Interviewer: The target is zebrafish AFG2-interacting ribosome maturation factor, or airim, and the binder is a nanobody. Where do they meet?

Designer: At a mostly helical patch of the target, with a little loop alongside. Every structure and binding effect here is computed, not measured.

Interviewer: The target sequence is: MPGSALLSLQQELRRGFEALKAAKDTFDGGHAECQELVSSLGNLAPQLKALKQVQISETPLSGFPCLQQRLHYKLSLAVDALLAKLAEKMAALQKVWDAFAQQVFTVVQLYEKNTDALDISVCVSRSAVCPSVSDMLEWLQDADRYYRLQLMQSRLLLQTLTPTDLTSMETAPNRWRSVRSARQEERIADALCQVSIFLETE

The starting nanobody, numbered sequentially rather than by an antibody scheme, is: QVQLQESGGGLVQAGGSLRLSCAASGRTKSQYEMGWYRQAPGKEREFVATISWSGSTYYADSVKGRFTISRDNAKNTVYLQMNSLKPEDTAVYYCAAGSTPDEYFEFYSSGSYDYWGQGTQVTVSS

Folding the sequences together gives this model.
């Protein structure tokens, strides 16, 4: 019974880290695509600002009083298109992470169900780089918490973006970039490195 | 496919008011530009007003100050509040929506509408 519980937990831990590795690769690519779209929004904000500051009456175009309104409207359509694409990509990223979060929940549930049988357990796959069960659980939970918070912060940022708030649009590329934590992502990469041999066994 | 259903037309005296509604259905999530056009008998269809998904508006000169376009994105519905109606406003009013939720360049470059409603008659009597 104790050895069977440990083997089951090790299987679920392997599934959890394989899911993390796959989800992280997809997430990193999708995040980079979102950064490009947010940068495009940042580029549109100065154009909208410049359009508001133009005195059509002082230019050769003074005979076209509706031109400024039409250009403003066309630029707002461009903003809407970029926001729609961002929402689509965020929904796709959310689906990827929801699947990973379910794997983490499963592993934690299995551990909690078998805590008595595992109190004195040691890593039975002995190598210089086989981490403890406790560390591996902590690393999966930390990754789940980090990306869940990142997705939430990103969604909140997107909800603030509108063509009527140009400061929000201009600052959006930097704010999007700052949602990520290099330190936390390095810790996740380190954990994946430390479990690499564990994933290769069995 | 998006389907558009207009309502709120009718007969009204000059100086009166009407509110048109247009509900969009069929597609799950869409961030369409939506607008109103009108066509009087024997005349070409003309632009009235348009509203972007984020709420920016643009009006034809003939209705500016009298008509107000708005939208409720939760209900996928656009409204046209028509005040100070004149006999010249008599027409069939059509709701229109852009078709580019999946293609950024087409929505951005064209401004054209791919979906149209069946129209609702507005008659302003003197």
């Amino acid at each position: 019974m104790p050895g069977s519980a440990l083997l089951s937990l090790q299987q679920e831990l392997r599934r959890g880290f394989e899911a993390l590795k796959a989800a992280k690769d997809t997430f990193d690519g999708g995040h980079a695509e979102c950064q490009e779209l947010v940068s495009s929004l940042g580029n549109l904000a100065p154009q909208l600002k410049a359009l508001k500051q133009v005195q059509i009456s002082e230019t050769p175009l003074s005979g076209f009083p509706c031109l400024q309104q039409r250009l403003h409207y066309k630029l707002s359509l461009a903003v809407d298109a970029l926001l729609a694409k961002l929402a689509e990509k965020m929904a796709a990223l959310q689906k990827v992470w929801d699947a990973f979060a379910q794997q983490v929940f499963t592993v934690v549930q299995l551990y909690e169900k078998n805590t008595d049988a595992l109190d004195i357990s040691v890593c039975v796959s002995r190598s210089a780089v086989c981490p403890s069960v406790s560390d591996m659980l902590e690393w999966l939970q930390d990754a789940d918490r980090y990306y869940r918070l990142q997705l939430m912060q990103s969604r909140l940022l997107l909800q603030t973006l509108t063509p009527t708030d140009l400061t929000s649009m201009e600052t959006a590329p930097n704010r999007w970039r700052s949602v990520r934590s290099a330190r936390q992502e390095e810790r996740i990469a380190d954990a994946l490195c430390q479990v690499s041999i564990f994933l290769e066994t069995e | 496919q998006v389907q558009l259903q207009e309502s709120g037309g009718g007969l009204v005296q000059a100086g009166g008011s009407l509110r048109l509604s247009c509900a969009a259905s069929g597609r799950t999530k869409s961030q369409y530009e939506m607008g109103w056009y009108r066509q009087a008998p024997g005349k070409e269809r003309e632009f009235v007003a348009t509203i972007s998904w984020s709420g920016s508006t643009y009006y034809a000169d003939s209705v500016k100050g009298r008509f107000t376009i708005s939208r409720d994105n939760a209900k996928n519905t656009v409204y046209l509040q028509m005040n100070s109606l004149k006999p010249e406003d008599t027409a069939v009013y059509y709701c229109a929506a852009g078709s580019t939720p999946d293609e950024y360049f087409e929505f951005y470059s064209s401004g054209s509408y791919d979906y149209w409603g069946q129209g609702t008659q507005v008659t302003v009597s003197s």

Is the nanobody mutation Thr50→Gln better, worse or the same for binding?

Designer: Worse, by prediction. Thr50, in CDR2, rests against the target's Tyr73 and hydrogen-bonds to it. With glutamine, the nanobody cannot be placed reliably, so I can only infer that the longer side chain fits badly. Thr50 stays.

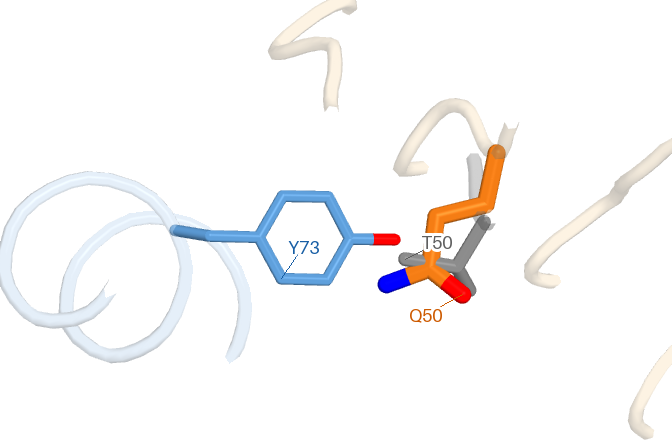
Thr50→Gln beside target Tyr73, with the old side chain gray, the new one orange and the target blue. Throughout, dashed lines are the polar contacts of just the one model drawn; the description keeps to bonds found in a majority of the models.

Interviewer: How does Gln31→Lys look?

Designer: Unremarkable, with predicted binding about unchanged. Gln31, in CDR1, lies against the target's Ala84 and hydrogen-bonds to its backbone. Lysine only grazes target Leu83 and Ala84. The nanobody's Tyr104 and Phe107 gain packing while its Ser52 loses a hydrogen bond to target Asp80, so the changes may cancel.

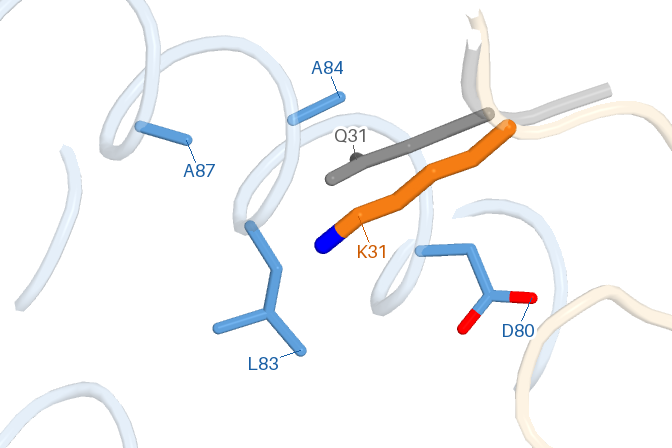
Gln31→Lys with target Asp80, Leu83, Ala84 and Ala87.

Interviewer: Is Gln31→Glu likely to strengthen binding?

Designer: No, it is predicted to be neutral. Glutamate makes no lasting contact, and the pose shifts. The nanobody's Tyr32 now meets target Ala84 and its Tyr104 reaches target Ser40 and Leu44, but CDR2 gives up contacts. The start remains the best design so far.

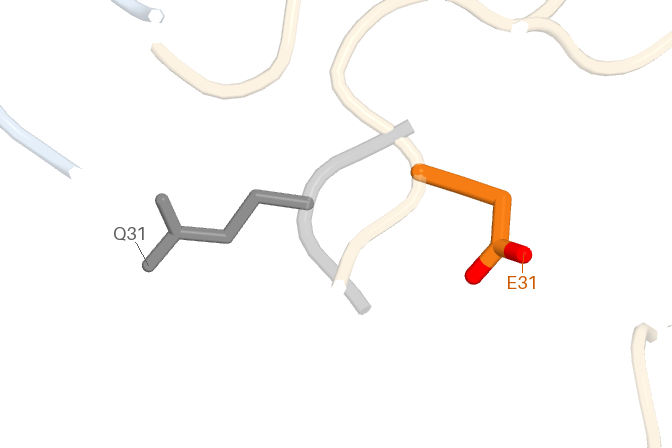
Gln31→Glu, with the old binder laid onto the new pose and no target residue near enough to draw.

Interviewer: And is Gln31→Arg better, worse or the same?

Designer: Better in the predictions, and it carries forward. Arginine gives up glutamine's hydrogen bond but lies against both Leu83 and Ala84 of the target. Lysine brings no gain, so positive charge alone is an unlikely explanation. Arginine's longer reach and flat end may cover this nonpolar patch more fully.

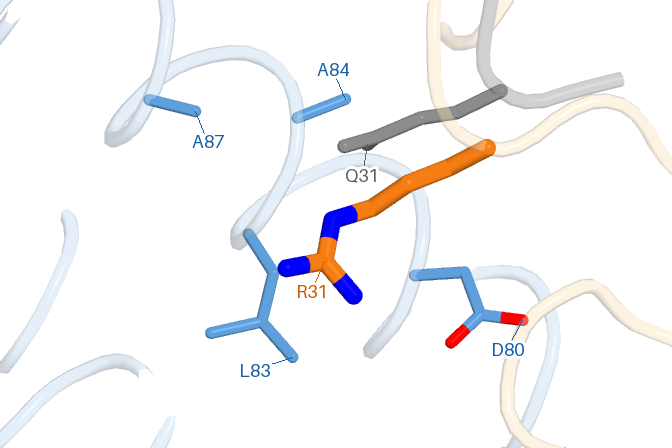
Gln31→Arg with target Asp80, Leu83, Ala84 and Ala87.

Interviewer: With Arg31 in place, how does Phe105→Gly look?

Designer: Predicted binding hardly moves. Neither residue at this CDR3 position touches the target consistently. The nanobody resettles, gaining packing through Trp53, Pro101 and Tyr104 but losing hydrogen bonds to target Tyr73 and Gln69. That may be an even trade, and Phe105 stays.

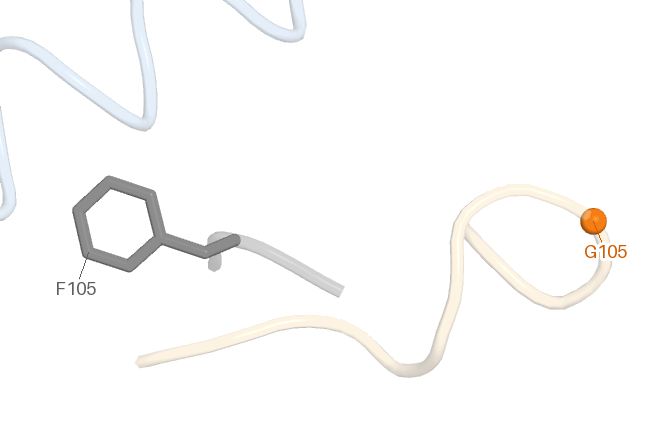
Phe105→Gly, with the old binder laid onto the new pose and no target residue near enough to draw.

Interviewer: Is Glu33→Trp likely to help?

Designer: No, it is predicted to weaken binding greatly. Glu33, in CDR1, hydrogen-bonds to target Tyr73 and sits against that ring and Leu77. The tryptophan design has no dependable pose. Its double ring may simply be too bulky for the space.

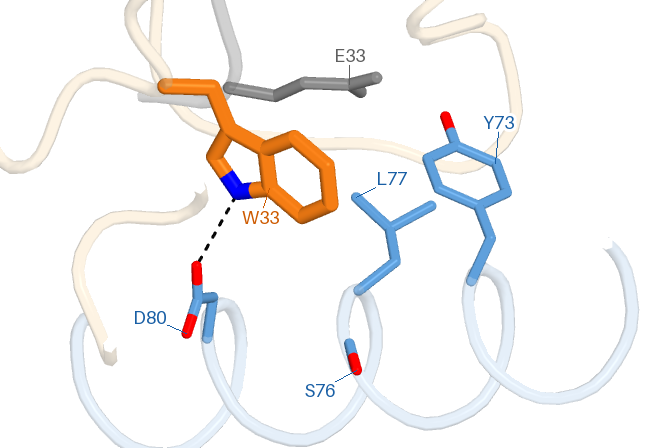
Glu33→Trp with target Tyr73, Ser76, Leu77 and Asp80.

Interviewer: Is Glu33→His better than the best design so far, worse or the same?

Designer: About the same, as computed. Histidine keeps the contact with target Leu77 but lets go of Tyr73. In the shifted pose, the nanobody's Pro101 also meets Leu77 and its Glu106 forms a salt bridge with target Arg70, while its Lys64 loses a hydrogen bond to target Gln69. The mutation is not kept.

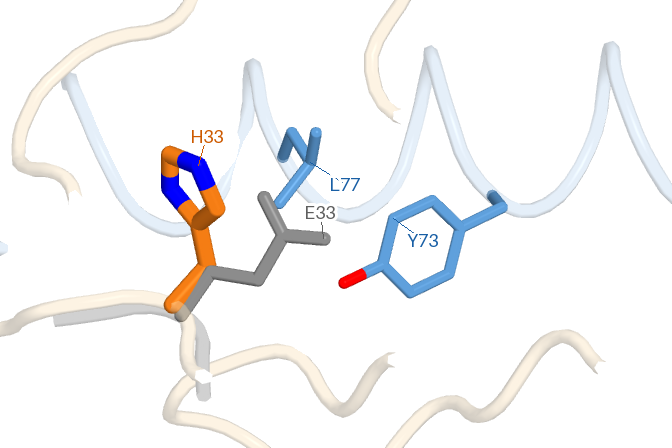
Glu33→His with target Tyr73 and Leu77.

Interviewer: How does Glu33→Tyr look for binding?

Designer: Promising: predicted binding improves, and Tyr33 joins Arg31 in the best design so far. Tyrosine also leaves target Tyr73 and leans on Leu77. As the pose moves, the nanobody's Trp53 settles against target Asp80, its Pro101 meets Leu77, and its Phe105 backbone hydrogen-bonds to target Lys74. Tyrosine may offer leucine more nonpolar surface than histidine does without tryptophan's width, though the gain could also come from the surrounding rearrangement.

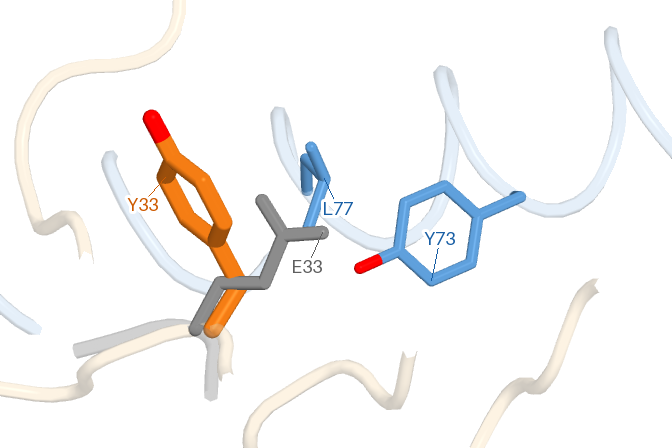
Glu33→Tyr with target Tyr73 and Leu77.

Interviewer: Is Asp102→Ala likely to strengthen binding?

Designer: No, it is expected to weaken it. Asp102, in CDR3, has no stable contact, whereas alanine's backbone hydrogen-bonds to target Lys74, as do those of its neighbors Glu103 and Tyr104. But the nanobody's Arg31 and Trp53 lose packing against target Asp80, and its Ser56 loses a hydrogen bond to target Ser76. The contacts alone don't explain why the balance is unfavorable. Alanine is dropped.

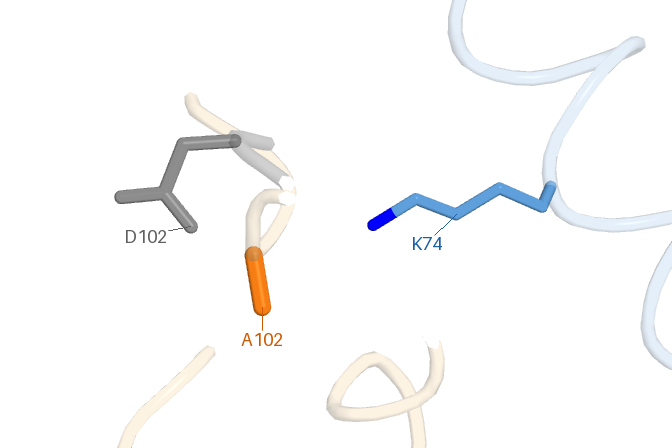
Asp102→Ala with target Lys74.

Interviewer: Does Tyr58→Glu come out better, worse or the same?

Designer: Worse, in the predictions. Tyr58, in CDR2, lies across target Gln69 and Arg70. Glutamate touches Gln69 and Tyr73 instead, making no salt bridge with Arg70 despite the opposite charge. The nanobody's Arg27 gains one with target Glu88, while its Ser54 leaves target Pro163. Partly burying a charge where a ring used to lie may be costly.

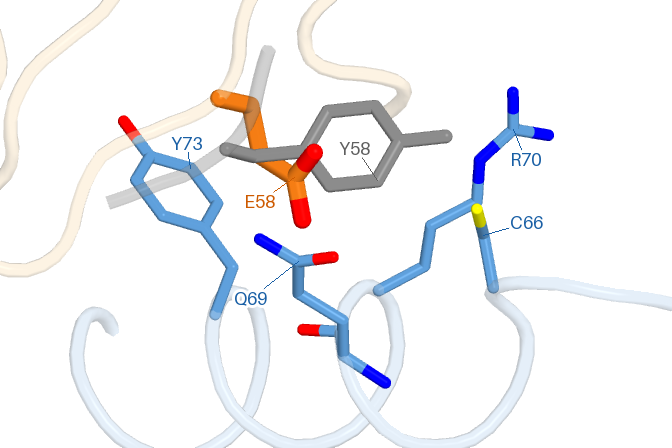
Tyr58→Glu with target Cys66, Gln69, Arg70 and Tyr73.

Interviewer: How does Tyr58→Met look?

Designer: Unremarkable, with much the same computed binding. Methionine covers target Gln69 and Arg70 and adds Tyr73. CDR2 gains hydrogen bonds to target Ser76 and Gln69, while the nanobody's Phe105 loses its bond to target Lys74. Taken with glutamate, this suggests the position needs a sizable uncharged side chain, not necessarily a ring. Tyr58 stays.

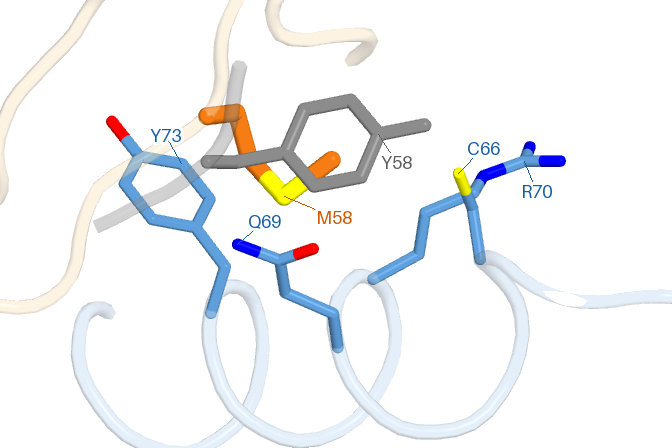
Tyr58→Met with target Cys66, Gln69, Arg70 and Tyr73.

Interviewer: Is Asp102→Glu likely to improve binding?

Designer: Yes, the predictions say so, and it carries forward. Where aspartate has no regular partner, glutamate rests on target Ala78 and hydrogen-bonds through its backbone to target Lys74. The nanobody's Phe107 also meets Lys74 and its Ser52 bonds to target Ser76, though its Pro101 leaves target Leu77. Alanine makes the same backbone bond yet fares worse, so the benefit may lie in extra reach with the charge preserved.

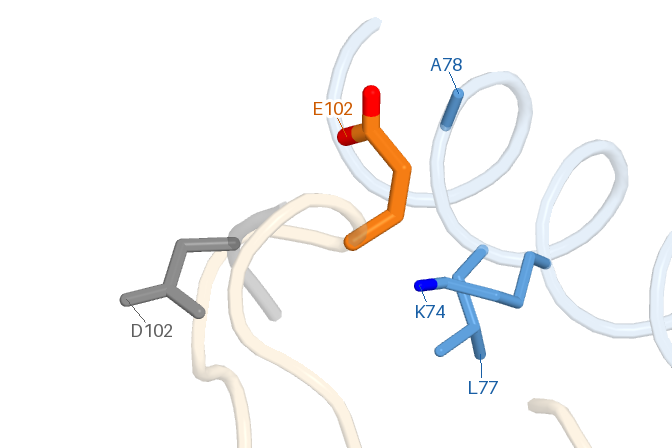
Asp102→Glu with target Lys74, Leu77 and Ala78.

Interviewer: Against that design, is Ser56→Leu better, worse or the same?

Designer: Far worse, as predicted. Ser56, in CDR2, tucks against target Tyr73 and hydrogen-bonds to target Ser76. Leucine yields no trustworthy pose to inspect. It removes the hydroxyl and adds bulk, and either could be responsible.

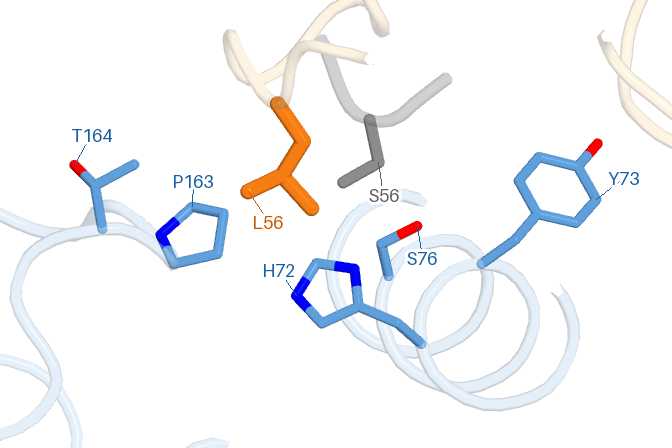
Ser56→Leu with target His72, Tyr73, Ser76, Pro163 and Thr164.

Interviewer: How does Ser52→Val look?

Designer: Poor; predicted binding deteriorates sharply. Ser52, also in CDR2, likewise touches target Tyr73 and bonds to Ser76. Valine only brushes target Tyr73 and Asp80, and the nanobody shifts. Its Trp53 and Ser54 find new packing, but Arg31 leaves target Leu83, Tyr33 leaves target Leu77, and Thr50 loses its bond to target Tyr73. A branched, nonpolar side chain here seems to unsettle much of the interface, so Ser52 stays.

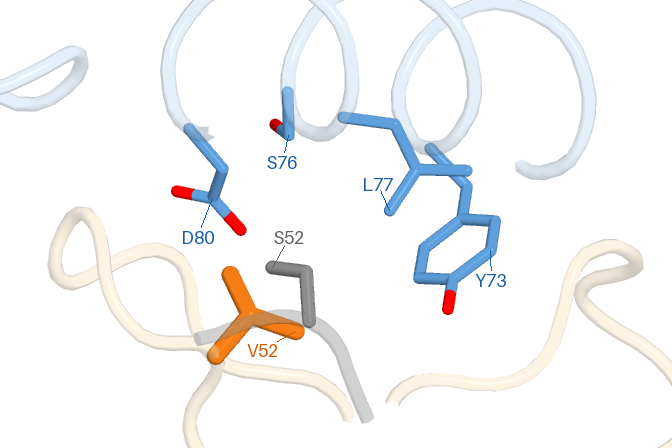
Ser52→Val with target Tyr73, Ser76, Leu77 and Asp80.

Interviewer: Which design ranks best overall?

Designer: Gln31→Arg/Glu33→Tyr/Asp102→Glu. It is predicted to bind far better than the start, with moderate confidence in the modelled interface. Its sequence is: QVQLQESGGGLVQAGGSLRLSCAASGRTKSRYYMGWYRQAPGKEREFVATISWSGSTYYADSVKGRFTISRDNAKNTVYLQMNSLKPEDTAVYYCAAGSTPEEYFEFYSSGSYDYWGQGTQVTVSS

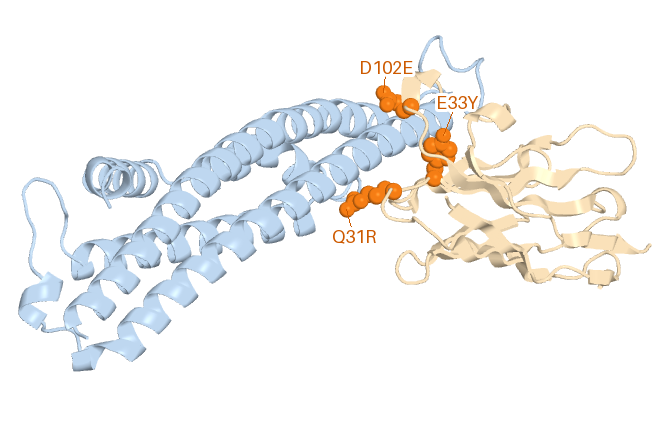
The final complex, with the target pale blue, the binder pale orange and the Gln31→Arg/Glu33→Tyr/Asp102→Glu side chains as orange spheres.

Interviewer: So what does this target want from a binder?

Designer: The predictions favor small hydroxyl-bearing side chains in CDR2, facing the target's Tyr73, Ser76 and Asp80. Thr50, Ser52 and Ser56 gather around Tyr73, while Ser54 and the Trp53 backbone hydrogen-bond to Asp80.

Around that center, they favor side chains that reach and cover the target: arginine at binder position 31 against Leu83 and Ala84, tyrosine at 33 against Leu77, glutamate at 102 against Ala78, and tyrosine or methionine at 58 across Gln69 and Arg70. The nanobody's Phe105 and Phe107 also cover target Tyr73 and Lys74 in the final model, although glycine at 105 is tolerated in an earlier design.

They disfavor glutamate at 58, alanine at 102 and glutamine at 50. Most of all, they argue against tryptophan at 33 and larger, nonpolar replacements for Ser52 or Ser56.